The target is an MGMT family protein from Corynebacterium, a relative of the DNA alkylation repair proteins; the sequence shown may be a single domain of it. Its binding site combines helical surface with neighbouring loop residues, and the binder is a 122-residue nanobody (VHH). Nothing here is measured: structures and effects on binding all come from computation.

Target sequence: MPVIEQVLDFVDRIPAGQVATYGEIGHAVGCSARQVGRIMRDHGHQTNWWRVVRADGTSTVAEKARPHWITDGLPLTEKGVDLRRI

Starting binder: QVQLVESGGGLVQPGGSLRLSCAASGRPVFSDSNYKIAWFRQAPGQGLEAVATILNKNGNIYYADSVKGRFTISRDNSKNTLYLQMNSLRAEDTAVYYCAALSTTSTDDVYWGQGTLVTVSS

Predicted complex (target, then binder):
């Protein structure tokens, strides 16, 4: 399976109430966090994209992601997802 | 363009009932499998809380623990309208209630209503 499809498939399998970091996804599929970021930007729009966050739980699209985080039941801080409480 | 308009808010006594409506215009977002639809609320000085959600893709419904058994989300796709039936209301249910349509396939498509105030007070 091409790396793009492996990343998108991984993201779509993240259940509600969970998130993954770019680094964690890269580790699981065998690519860099930077490659995961590029794939998500270019191809990720039809996945559970709000469940992918930075290592500190923030997101470049946090304003659009936040209602999704709330409906997923994720623990939040003012800046993003509170990874210490997952 | 999508517009969401809530109605049905007002003053009600504890133990009472109220039904909120949210009419959508533009696109049929309440039946579009690329959206999830929800009622949120925000009490004064509090953060935003999701009270009830429908995942359009599979029809699954989720409620906040604080409203389970008292609130029911539903929709009428022929009228492009979302509802929240609120029974056994309590003072802590006092909030501005918002309906929302959240695209699961685009980072740009989040639609909010203007909100409708529900006050539960004797």
């Amino acid at each position: 399976m091409p790396v793009i499809e492996q990343v998108l498939d991984f993201v779509d399998r993240i259940p509600a109430g969970q998130v993954a970091t770019y680094g964690e996804i890269g580790h699981a599929v065998g690519c860099s966090a930077r490659q995961v970021g590029r794939i998500m930007r270019d191809h990720g729009h039809q996945t559970n994209w709000w469940r992918v966050v930075r290592a500190d739980g923030t997101s470049t699209v946090a304003e659009k992601a936040r209602p999704h985080w709330i409906t997923d039941g994720l623990p939040l801080t003012e800046k993003g997802v509170d990874l210490r409480r997952i | 363009q999508v517009q969401l308009v809530e109605s049905g808010g007002g003053l009600v006594q504890p133990g009472g009932s109220l039904r909120l409506s949210c009419a959508a215009s533009g696109r049929p977002v309440f039946s579009d499998s690329n959206y999830k639809i929800a009622w949120f609320r925000q009490a004064p000085g509090q953060g935003l809380e999701a009270v009830a959600t429908i995942l359009n893709k599979n029809g699954n419904i989720y409620y906040a623990d604080s409203v389970k058994g008292r609130f029911t989300i539903s929709r009428d796709n022929s009228k492009n309208t979302l509802y929240l039936q609120m029974n056994s209301l309590r003072a802590e249910d006092t909030a501005v209630y918002y309906c929302a349509a959240l695209s699961t396939t685009s980072t740009d498509d989040v639609y909010w209503g203007q909100g409708t105030l529900v006050t539960v007070s004797s």

Numbering runs sequentially along each chain, not by an antibody scheme. At the start, binder framework residues Phe40, Leu48, Ala50 and Trp112, with Thr53 of CDR2, cover the target's helical patch of Pro67, Ile70 and Thr71. Lys36 of CDR1 hydrogen-bonds to target His68 and Thr71 and forms a salt bridge with Asp72. CDR3 reaches target His45, Trp49, Trp50, Lys64, Pro67 and His68. Each mutant is compared with its parent, the best design so far.

## Mutant 1: S103Q

The S103Q variant is predicted to leave the binder less able to bind the target. Ser103 in CDR3 hydrogen-bonds through its backbone to target His68. The mutant has no reliable modelled placement, so its contacts cannot explain the loss. Serine stays.

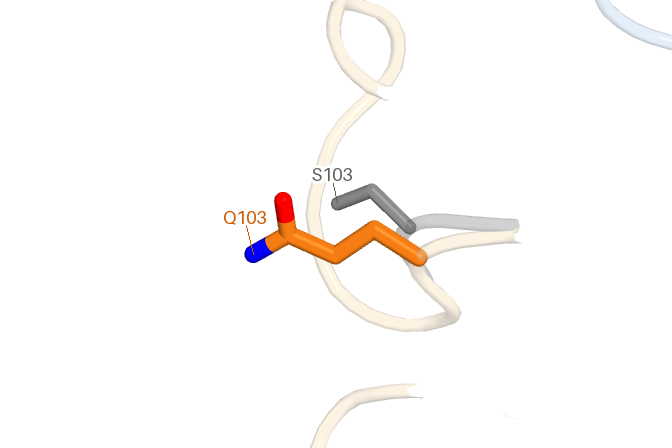
S103Q, with the old side chain gray and the new one orange; target residues, blue in close-ups, are too distant to appear here. Dashes in these pictures mark polar contacts in a single prediction; the discussion ignores those that don't recur across predictions.

## Mutant 2: S106M

If S106M is introduced, predicted binding improves greatly. In CDR3, Ser106 makes only a backbone-to-backbone hydrogen bond with target His45. Methionine keeps it, lies against His45, Trp49 and Val61, and adds a backbone hydrogen bond to Lys64. Binder Thr104 also gains a backbone bond to target Trp49. The benefit may come from a better-seated loop as much as from the longer side chain. Met106 is carried forward.

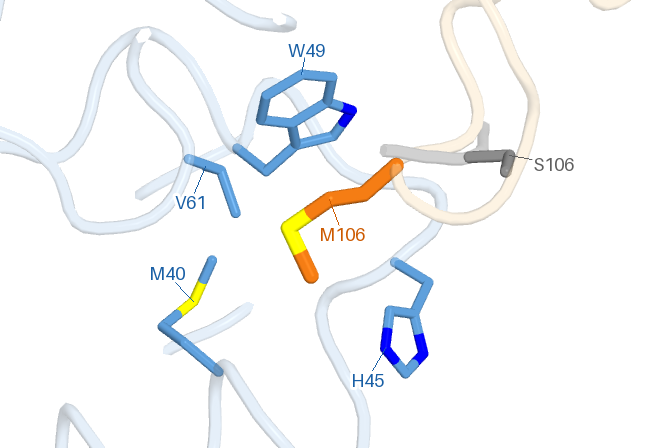
S106M beside target Met40, His45, Trp49 and Val61.

## Mutant 3: L102S

Against the target, L102S is predicted to make a far worse binder. Leu102 in CDR3 rests on target Pro67 and His68, and the mutant cannot be placed with confidence. A small polar side chain probably covers these rings poorly. The parent stands.

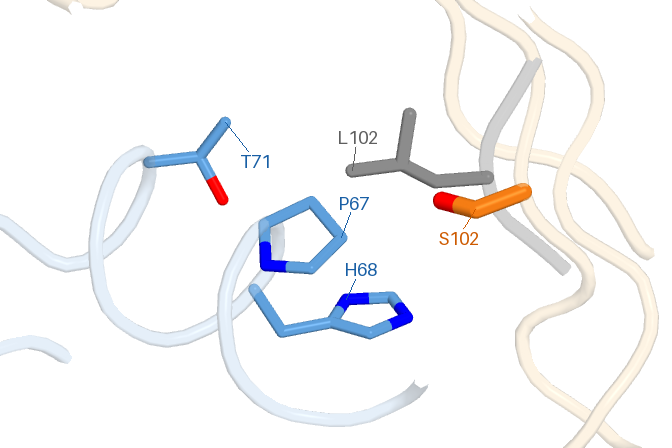
L102S laid onto the parent's pose, with target Pro67, His68 and Thr71.

## Mutant 4: V110T

V110T is expected to leave the binder holding the target more tightly. In the parent, Val110 of CDR3 sits against target Pro67, whereas threonine only grazes Lys64. Binder Thr105 gains a backbone hydrogen bond to target Lys64, while Met106 loses contact with target Val61. A polar group of similar size may suit this spot, though the contacts give no clear explanation. Thr110 is kept.

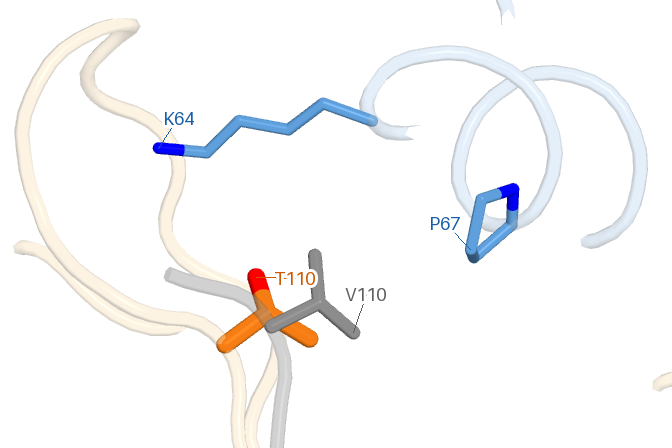
V110T with target Lys64 and Pro67.

## Mutant 5: T105D

If the binder undergoes T105D, the complex is predicted to form more readily. This CDR3 position trades its backbone bond to target Lys64 for a hydrogen bond and packing with Gln46, in a target loop. Binder Met106 also regains target Val61. A carboxylate is a natural partner for a glutamine amide, which may contribute. Asp105 joins the parent.

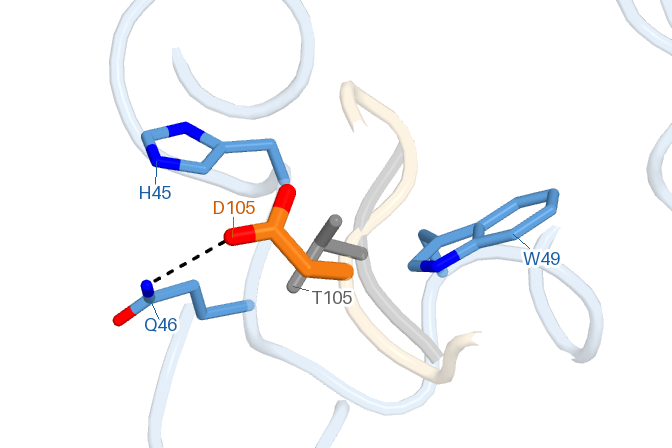
T105D near target His45, Gln46 and Trp49.

## Mutant 6: D105K

The D105K variant is one to drop, with weaker predicted binding. Lysine still touches target Gln46 but lacks aspartate's hydrogen bond. Its greater length or reversed charge could also be responsible.

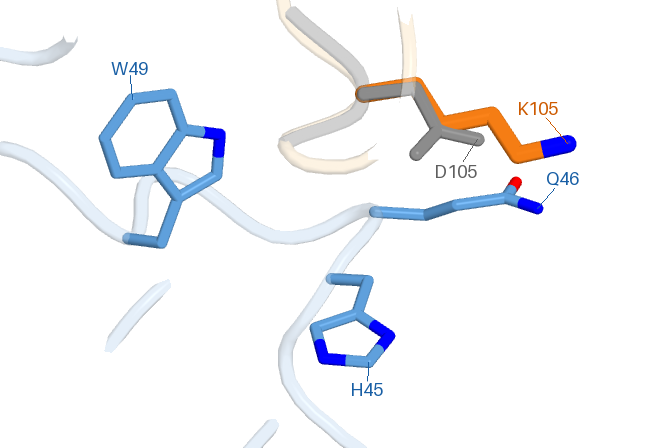
D105K near target His45, Gln46 and Trp49.

## Mutant 7: M106S

The M106S variant is predicted to leave the binder about as able to bind. Serine loses target Val61 but keeps the backbone bonds to His45 and Lys64 and the contact with Trp49, and it replaces packing on His45 with another hydrogen bond. The starting serine lacked the Trp49 and Lys64 contacts, so the loop may now settle without methionine's help. The parent retains Met106.

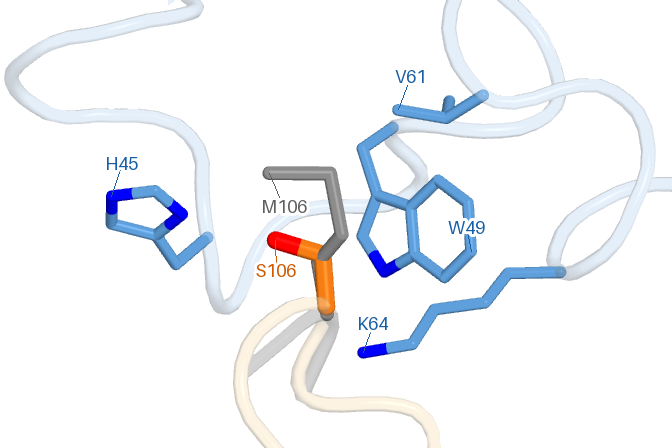
M106S with target His45, Trp49, Val61 and Lys64.

## Mutant 8: S103I

If S103I is introduced, predicted binding weakens sharply. The backbone hydrogen bond to target His68 survives, so the contacts do not account for this. A bulky, branched side chain may crowd the binder's own loop. Ser103 stays.

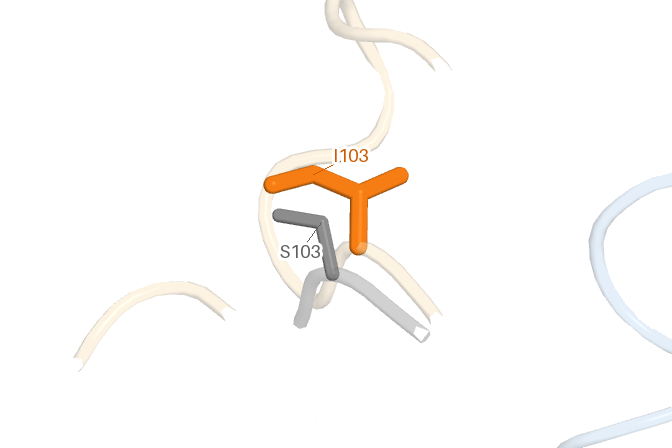
S103I, with no target residue near enough to draw.

## Mutant 9: L102F

Against the target, L102F makes for a better binder in the model. In this parent, Leu102 touches only target Pro67, while phenylalanine spans Pro67, His68 and Thr71. Binder Lys36 loses its hydrogen bond to target Thr71, and binder Ala50 its contact with Ile70. A broad, flat ring against the helix appears to outweigh both losses. Phe102 is carried forward.

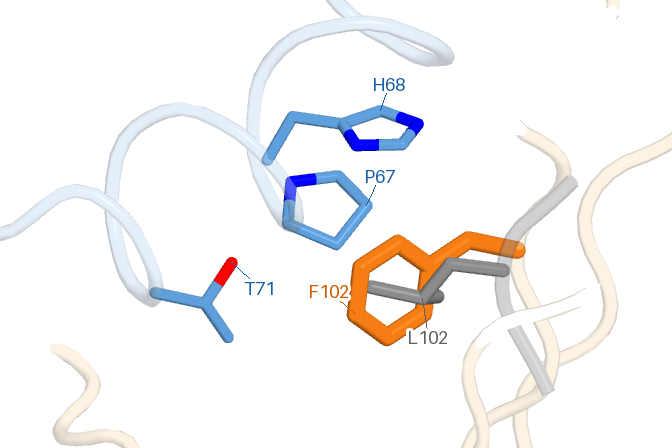
L102F beside target Pro67, His68 and Thr71.

## Mutant 10: D105N

D105N is expected to leave the binder holding the target about as tightly. Asparagine gives up the hydrogen bond to target Gln46 and only brushes His45, Gln46 and Trp49. This suggests that aspartate's compact polar shape matters more than its charge or that bond. Asp105 remains.

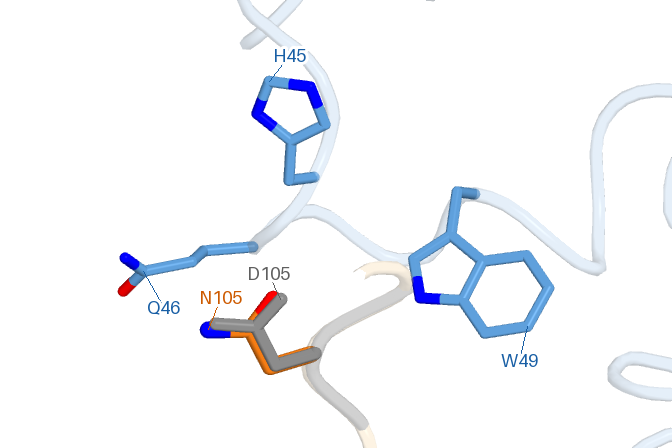
D105N near target His45, Gln46 and Trp49.

## Mutant 11: M106S

If the parent, now carrying Phe102, undergoes M106S, the complex is predicted to form about as readily. Serine again keeps both backbone bonds and the contact with target Trp49, exchanging packing on His45 and Val61 for a hydrogen bond to His45. Met106 stays, though it seems dispensable in this setting.

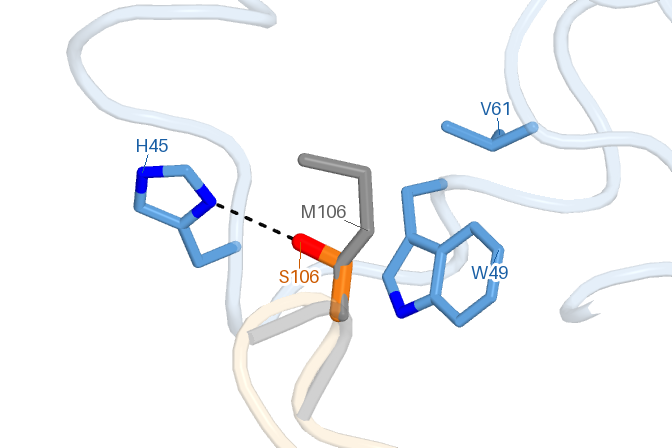
M106S with target His45, Trp49 and Val61.

## Mutant 12: F102M

The F102M variant is dropped, as it is predicted to bind worse. Methionine reaches the same target residues, Pro67, His68 and Thr71, and binder Lys36 and Ala50 recover their contacts with target Thr71 and Ile70. Contacts alone therefore miss the difference; a rigid ring may fit better than a flexible chain.

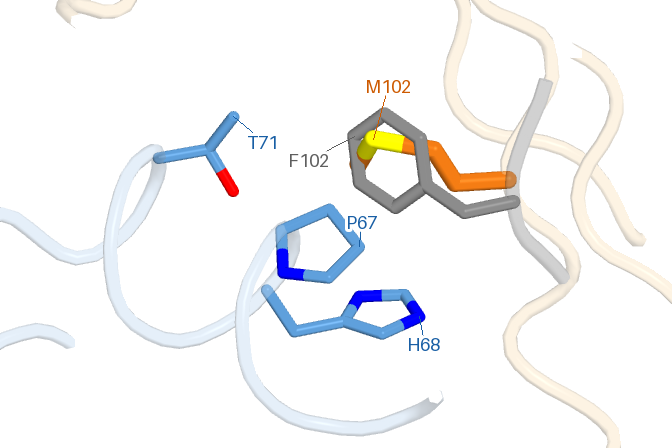
F102M beside target Pro67, His68 and Thr71.

## Mutant 13: D105Q

The D105Q variant is predicted to leave the binder less able to bind. Glutamine leans on target Gln46 without aspartate's hydrogen bond. Since asparagine carries the same amide and is tolerated, the extra length is the likelier problem. The parent is unchanged.

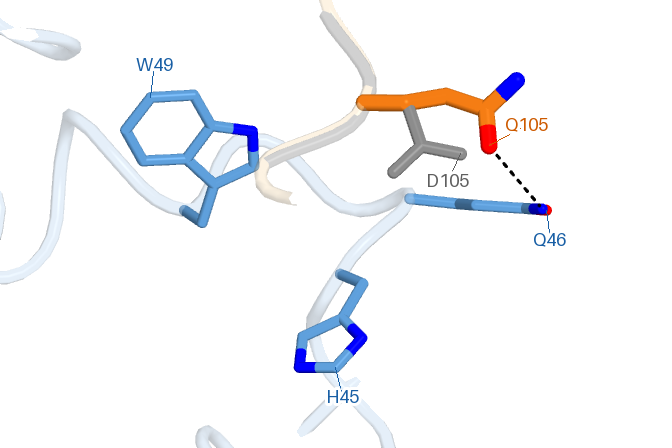
D105Q near target His45, Gln46 and Trp49.

## Mutant 14: S103K

If S103K is introduced, computed binding becomes much weaker. The backbone bond to target His68 persists, but neighbouring binder Phe102 loses contact with target Thr71. Together with glutamine and isoleucine, lysine suggests that larger side chains here disturb the shape of CDR3. Serine is retained.

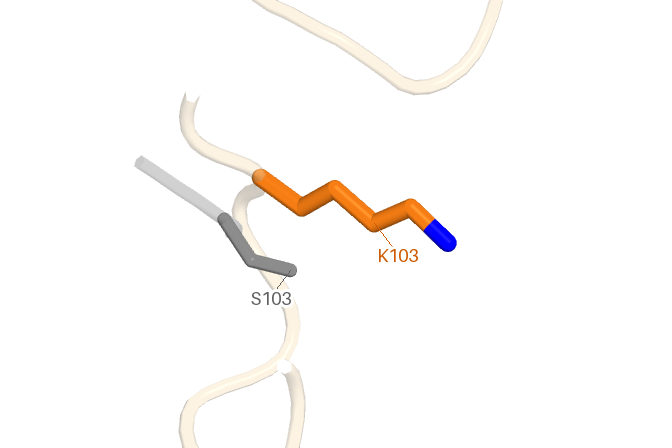
S103K, with no target residue within drawing range.

## Mutant 15: D105L

Against the target, D105L is expected to make a worse binder. Leucine replaces the hydrogen bond to target Gln46 with simple packing. It is roughly the shape of aspartate and asparagine, so polarity probably matters here as well as length. Asp105 stays.

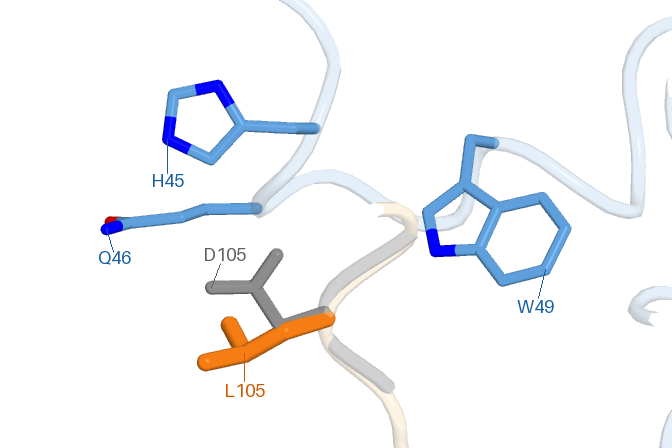
D105L near target His45, Gln46 and Trp49.

## Mutant 16: T110R

T110R is predicted to leave the binder holding the target far less tightly. Thr110 makes only glancing contact with target Lys64 and Pro67, and the mutant yields no trustworthy arrangement of the complex. Arginine's bulk, or its positive charge near Lys64, may be the cause. Thr110 remains.

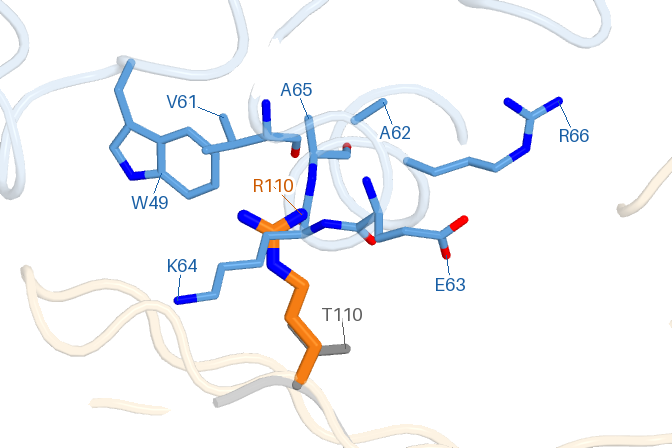
T110R laid onto the parent's pose, with target Trp49 and Val61 through Arg66.

## What the target wants

The best design carries S106M, V110T, T105D and L102F. It is predicted to bind far better than the start, and its interface is modelled with confidence.

Final binder: QVQLVESGGGLVQPGGSLRLSCAASGRPVFSDSNYKIAWFRQAPGQGLEAVATILNKNGNIYYADSVKGRFTISRDNSKNTLYLQMNSLRAEDTAVYYCAAFSTDMTDDTYWGQGTLVTVSS

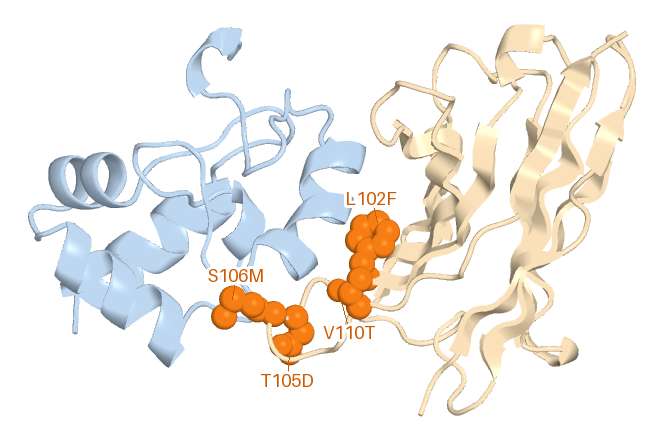
The final complex, with the target pale blue, the binder pale orange and side chains that differ from the start as orange spheres.

The predictions favor nonpolar cover over the target helix bearing Pro67, His68, Ile70 and Thr71. At binder position 102, phenylalanine does better than leucine or methionine, and serine does very poorly. Binder Phe40, Leu48, Ala50 and Trp112 complete this cover, and Lys36 hydrogen-bonds to target His68, though no mutant tests these residues.

The rest of CDR3 engages largely through its backbone: Ser103 with target His68, Thr104 with Trp49, Met106 with His45 and Lys64, and Asp108 with Lys64. The favored side chains are a small serine at 103, a short polar aspartate or asparagine at 105, and threonine at 110. Methionine at 106 helps greatly in the starting loop, but serine matches it once Thr110 and Asp105 are present. The predictions argue against bulk at 103, long or nonpolar side chains at 105, and arginine at 110.